# Substitutions in a minibinder against a bacterial single-stranded DNA-binding protein

The binder covered a surface made mostly of β-strands on the single-stranded DNA-binding protein of Pseudomonadota. In the starting design, a 92-residue minibinder, one strand paired with a strand near the target's N-terminus, while helices and loops lay against the surrounding side chains. All structures and binding effects described here were computed and would need experimental confirmation.

Target sequence: MASGFQTFVGSGNLTRDAESRQVGEAEVAKYSIAINGRKDRVLFLDCEQWRPGGVLPYLTKGTSVIVQGELELQTWEKDGQQRSKMVLNVNRLQLNGGRPKRDEAEEFAEFSR

Starting binder sequence: MNEFLEEALEQFLEEAREEYDDPEELAEVERQLREAFEAADERFNEEDGAGNFGFLIVRVPGEPPLILIADDEESSEALQEALMEYLERLAQ

Here is the predicted structure of the unmutated complex.
Amino acid sequence: MASGFQTFVGSGNLTRDAESRQVGEAEVAKYSIAINGRKDRVLFLDCEQWRPGGVLPYLTKGTSVIVQGELELQTWEKDGQQRSKMVLNVNRLQLNGGRPKRDEAEEFAEFSR
Amino acid sequence: MNEFLEEALEQFLEEAREEYDDPEELAEVERQLREAFEAADERFNEEDGAGNFGFLIVRVPGEPPLILIADDEESSEALQEALMEYLERLAQ
Repeated sequence: MASGFQTFVGSGNLTRDAESRQVGEAEVAKYSIAINGRKDRVLFLDCEQWRPGGVLPYLTKGTSVIVQGELELQTWEKDGQQRSKMVLNVNRLQLNGGRPKRDEAEEFAEFSR
Repeated sequence: MNEFLEEALEQFLEEAREEYDDPEELAEVERQLREAFEAADERFNEEDGAGNFGFLIVRVPGEPPLILIADDEESSEALQEALMEYLERLAQ
């Protein structure tokens, strides 16, 4: 096996509240960030974070984060056509802005349980 | 430097030291990694210019790293192309 590496490091703001899904015994957070470049340019990057733990309630629309992970080209077939998208598998995440109130995250969790 | 960036940089420097035997090649890789992370830290601390930052590092064994800045709509295509080239080079 060849042994190279690739990693992506970036900062951005969530475009919407993260969604979570249960996959087997693990929880996966799915979200998207807007990476705002110079001159009003934007890169939108889809992210997946396995076992997000206690950070999940803070992954809300507008939250500023810095992430590091590996890019993955996810592929699937739809209507006989191959489709793909690029997703960042997040290894580490840091919240950069003011923290959202726990009450807001707790309120959402209350409705889902 | 931001602690998140510093910790990530140190991890990649450590991995590079394990993979490169040629000291001159290693020194160049280390220099490039430090430059990329320093530029990201500088961009991260810009408040009113408040761009975010993004970069992809791709390293195939035996070659210097390729570093791509990712800060606009066209970057998505460039990142995908770089990732595909990386996978092709590894598969050879």

Each variant carried one substitution and was compared with the best design so far. Residues belong to the binder unless marked as the target's.

## 1. R59F

R59, in the binder's strand, lay against target F5 and shared a backbone hydrogen bond with it. Scoring R59F suggested better binding, and the substitution was carried forward. Phenylalanine kept both interactions, and its nonpolar ring probably suited the aromatic neighbor better than a charged side chain did.

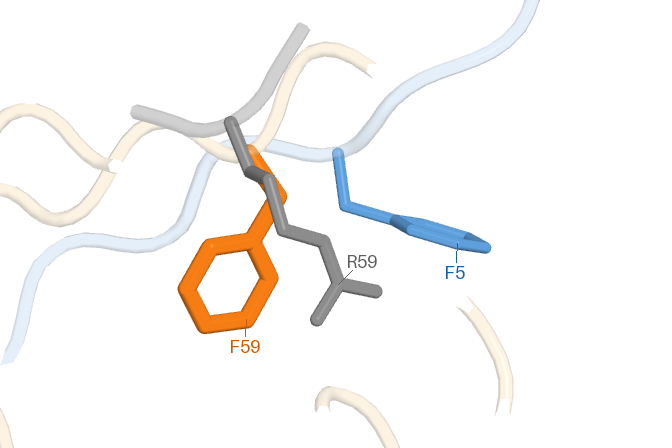
R59F beside target F5, with the old side chain in gray, the new one in orange and target residues in blue. Dashes in these pictures mark polar contacts in a single prediction; some don't hold up in repeat predictions, and the text doesn't count them.

## 2. S76L

S76, in the third helix, only grazed target L43 and M86. Given S76L, the model predicted diminished binding. Leucine packed against target L43, but F53 lost one of its hydrogen bonds to target S11. The added bulk may have shifted how the binder sat.

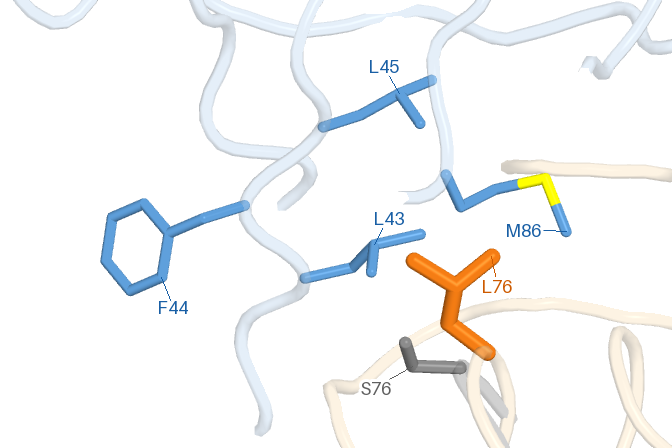
S76L with target L43, F44, L45 and M86.

## 3. F53W

F53, in the strand, rested on target V9, G10 and S11 and hydrogen-bonded to S11 through its backbone. In this model, F53W appeared to leave the binder worse at binding. Tryptophan kept the hydrogen bonds but no longer packed against target S11, and neighboring N52 lost hydrogen bonds to target N36. The larger ring probably fitted the site less well.

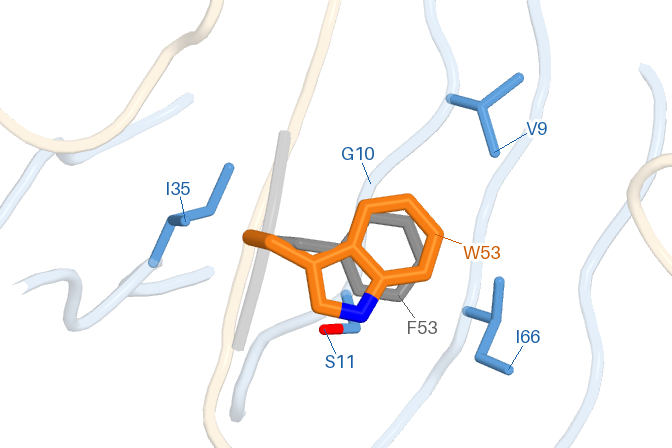
F53W with target V9, G10, S11, I35 and I66.

## 4. A70R

A70, in a loop, touched target F8. Predicted binding after A70R was reduced. Arginine hydrogen-bonded to the backbone of target I35 and R41 and reached target L43, but gave up the F8 contact. The new bonds may not have repaid the cost of placing a long, charged side chain among nonpolar residues.

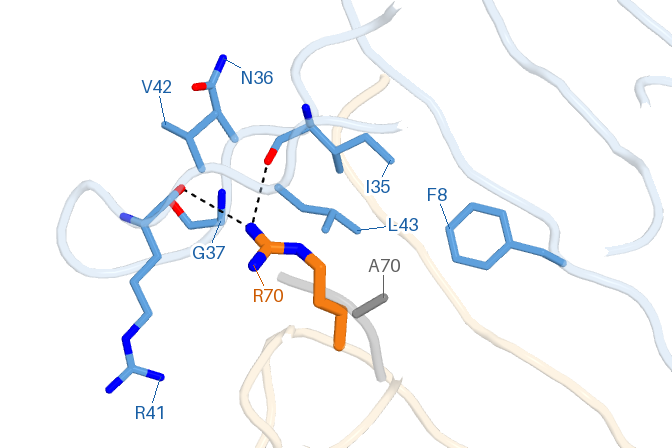
A70R with target F8, I35, N36, G37, R41, V42 and L43.

## 5. A70G

A70G removed the methyl group that touched target F8. This variant was expected to bind on par with the best design so far, and it was not adopted. Glycine only brushed target F8, I35 and L43. Together with the arginine result, this suggested that staying small mattered more here than the methyl contact.

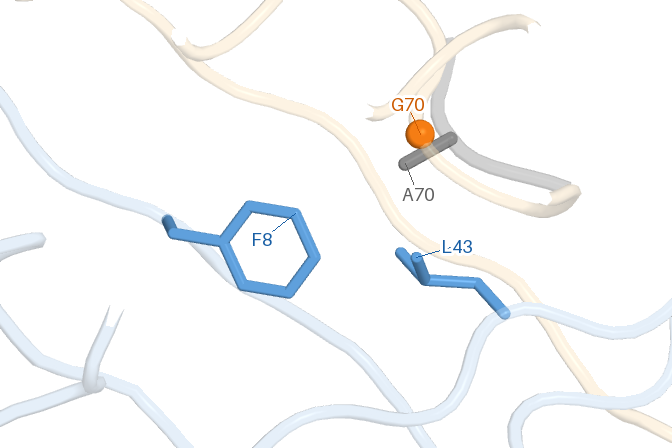
A70G with target F8 and L43.

## 6. F12Q

F12, in the first helix, lay against target T7 and Q68. F12Q lowered the predicted affinity. Glutamine kept only the T7 contact, and its polar amide was probably a poor substitute for a hydrophobic side chain against the target's strand.

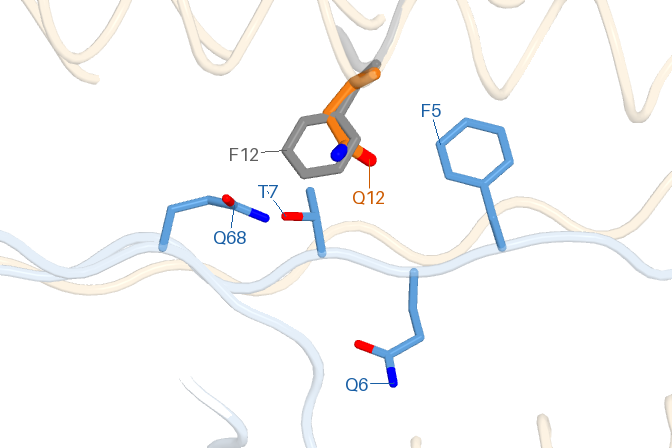
F12Q with target F5, Q6, T7 and Q68, the old binder overlaid on the new pose.

## 7. E73K

E73, in the third helix, made only marginal contact with target V42. Scoring E73K suggested far poorer binding. Lysine was just as peripheral, so direct contacts did not explain the loss. Charge may have done so, since the substitution turned a negative residue positive near a stretch containing target R38 and R41.

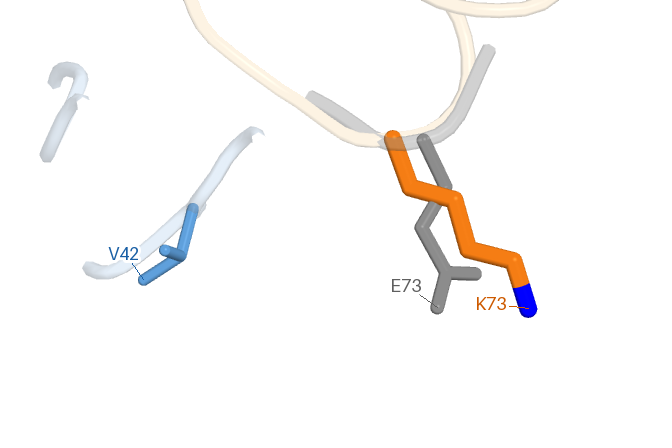
E73K beside target V42.

## 8. F44S

F44, in the second helix, packed against target I66 and N96. Given F44S, the model expected essentially unaltered binding, and phenylalanine was retained. Serine made no lasting contact with the target, which implied that the ring's contacts had contributed little on balance.

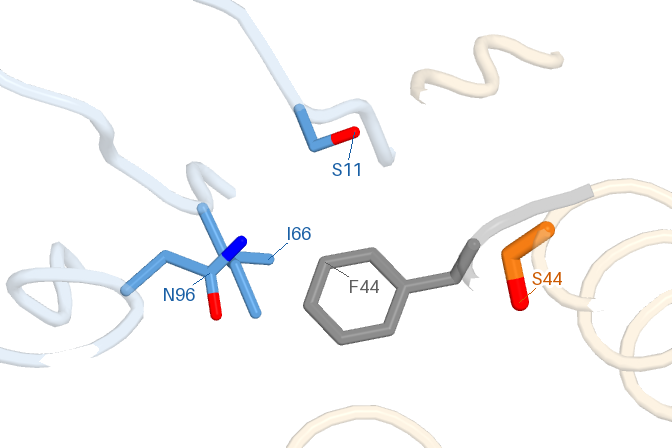
F44S with target S11, I66 and N96.

## 9. F53L

F53L put a smaller side chain in place of the ring covering target V9, G10 and S11. In this model, it appeared to weaken binding. Leucine preserved the backbone hydrogen bonds to target S11 but lost the packing on all three residues. With tryptophan also disfavored, phenylalanine seemed the best match in size and shape among those tried.

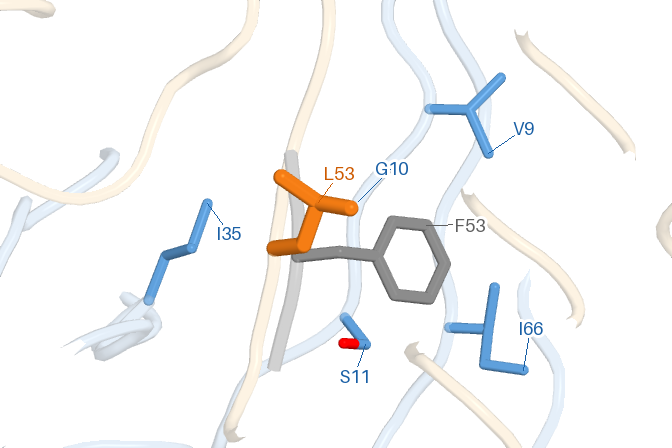
F53L with target V9, G10, S11, I35 and I66.

## 10. F12L

F12L replaced the ring that touched target T7 and Q68 with a branched aliphatic side chain. Predicted binding improved, and the substitution joined R59F in the best design so far. Leucine kept target T7 and exchanged Q68 for F5. Considering glutamine as well, the position appeared to prefer a compact hydrophobic residue that could meet the target's ring.

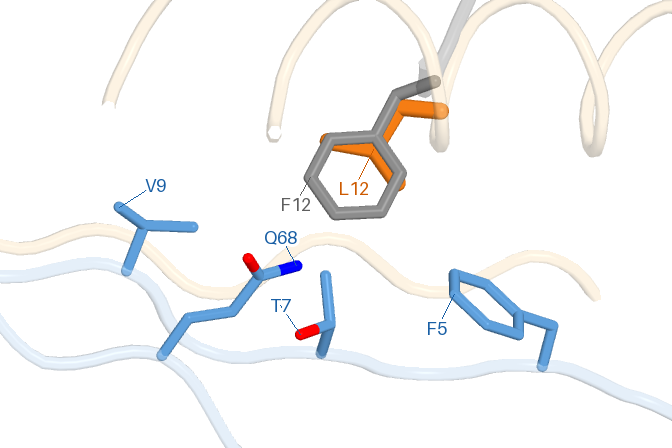
F12L with target F5, T7, V9 and Q68.

## 11. F59H

F59 packed against target F5 and paired with its backbone. The F59H variant was expected to bind more weakly than the best design so far. Histidine kept both interactions, although E15 lost contact with target F5. Like the original arginine, histidine is more polar than phenylalanine, which suggested that hydrophobicity counted for more here than simply having a ring.

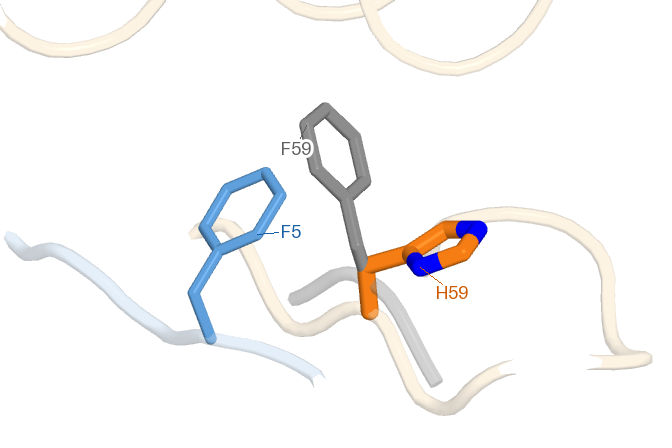
F59H beside target F5.

## 12. N52S

N52, in the loop before the strand, hydrogen-bonded to target S11 and N36 and packed against both, as well as target I35. N52S left the predicted affinity about the same and was not kept. Serine retained the packing on target I35 and N36 and a hydrogen bond to the N36 backbone. Asparagine's additional bonds probably added little, as is common where water competes for them.

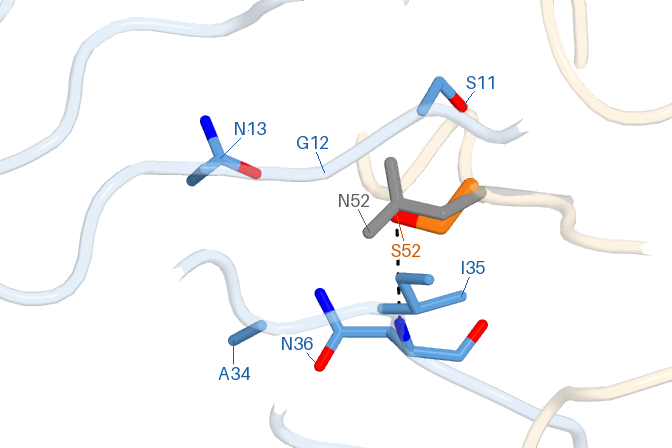
N52S with target S11, G12, N13, A34, I35 and N36.

## 13. L56M

L56, in the strand, sat against target F8 and L71. Scoring L56M suggested poorer binding. Methionine kept target L71 but traded F8 for the polar Q6, and L79 lost contact with target L71. Branched leucine probably filled this hydrophobic patch better than the flexible, linear chain did.

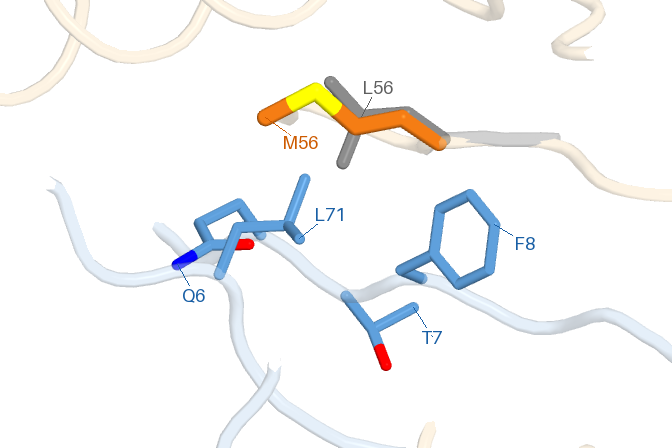
L56M with target Q6, T7, F8 and L71.

## 14. G54N

G54, in the strand, lightly touched target F8, V9, G10 and I35. Given G54N, the model predicted greatly diminished binding. Asparagine pressed against target F8 and I35, while hydrogen bonds from N52 to target N36 and from E73 to target V42 were lost. A polar side chain forced into this tight, nonpolar space probably disturbed the surrounding fit.

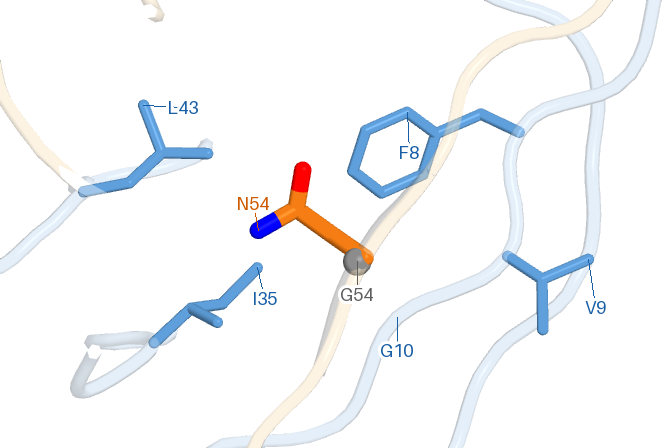
G54N with target F8, V9, G10, I35 and L43.

## 15. F55M

F55, in the strand, lay on target V9 and formed a backbone hydrogen bond with it. In this model, F55M appeared to improve binding, and it was carried forward. Methionine kept the hydrogen bond but lost the packing, so its own contacts did not explain the gain. Elsewhere, I57 regained contact with target T7 and the F4 backbone bonded to target R92, hinting that the more flexible side chain let the binder settle better.

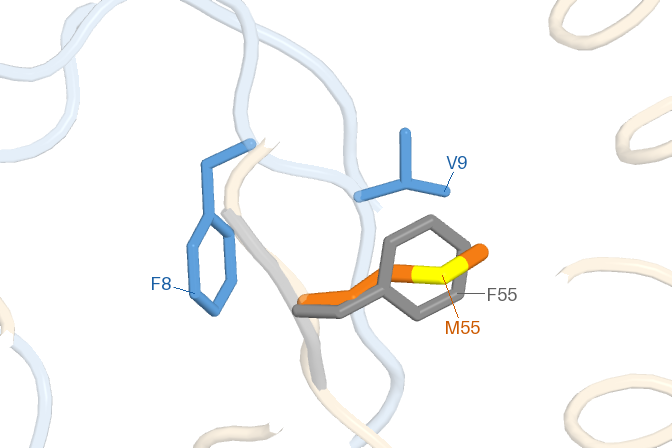
F55M with target F8 and V9.

## 16. E7D

E7, in the first helix, formed a salt bridge with target R92. Predicted binding after E7D was about unchanged, and glutamate was retained. Aspartate preserved the bridge, although the F4 backbone lost its bond to target R92. Either acidic side chain seemed able to reach the flexible arginine.

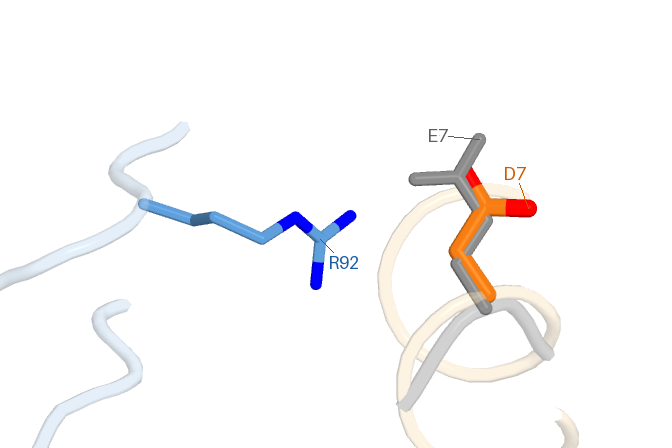
E7D beside target R92.

## 17. I57L

I57, in the strand, packed against target T7 and paired with its backbone. The I57L variant was expected to bind more weakly than the best design so far, and it was set aside. Leucine kept both interactions, so the local contacts gave no clear reason. Isoleucine's β-branching favors strand geometry and may have held the pairing in better shape.

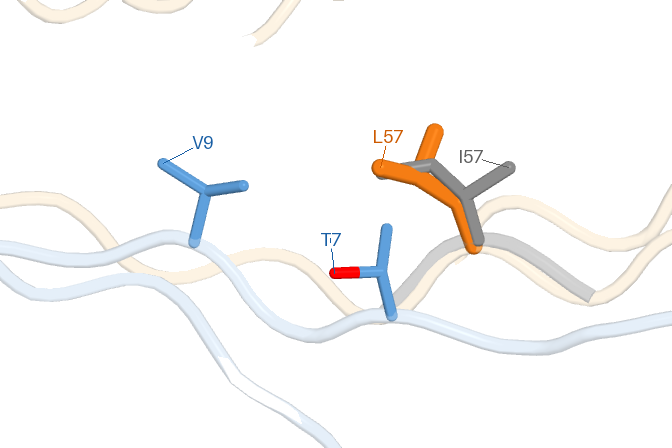
I57L with target T7 and V9.

## The best design

The best design overall combined R59F, F12L and F55M. It was predicted to bind far better than the starting design, and its interface was modelled with confidence.

Final binder sequence: MNEFLEEALEQLLEEAREEYDDPEELAEVERQLREAFEAADERFNEEDGAGNFGMLIVFVPGEPPLILIADDEESSEALQEALMEYLERLAQ

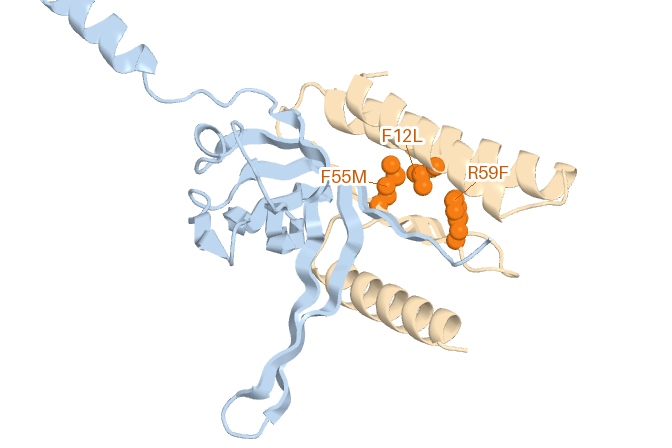
The final complex, with the target in pale blue, the binder in pale orange and the side chains that differ from the start as orange spheres.

## What the predictions favor against this target

The predictions favored a binder strand whose positions 53, 55, 57 and 59 paired through the backbone with target S11, V9, T7 and F5. Along that strand they preferred phenylalanine at 53, glycine at 54, methionine at 55, leucine at 56 and isoleucine at 57. Target F5 was best served by hydrophobic partners, with phenylalanine at 59 and leucine at 12.

Around the strand, F4 covered the target patch that included I66, R92 and L93, while L79, L83, M84 and Y86 extended the packing along the third helix. Acidic residues at 7, 46 and 72 paired with target R92, R38 and R41. Of these supporting positions only 7 was varied, and it accepted either acid. Positions 44 and 52 tolerated serine.

The predictions argued most strongly against asparagine in place of G54 and a positive charge at 73. They also disfavored the bulkier residues tried at 70 and 76, the larger and smaller ones tried at 53, and polar residues at 12 and 59. Extra contacts did not by themselves improve predicted binding, which appeared to depend more on side chains that matched the space and polarity of each site.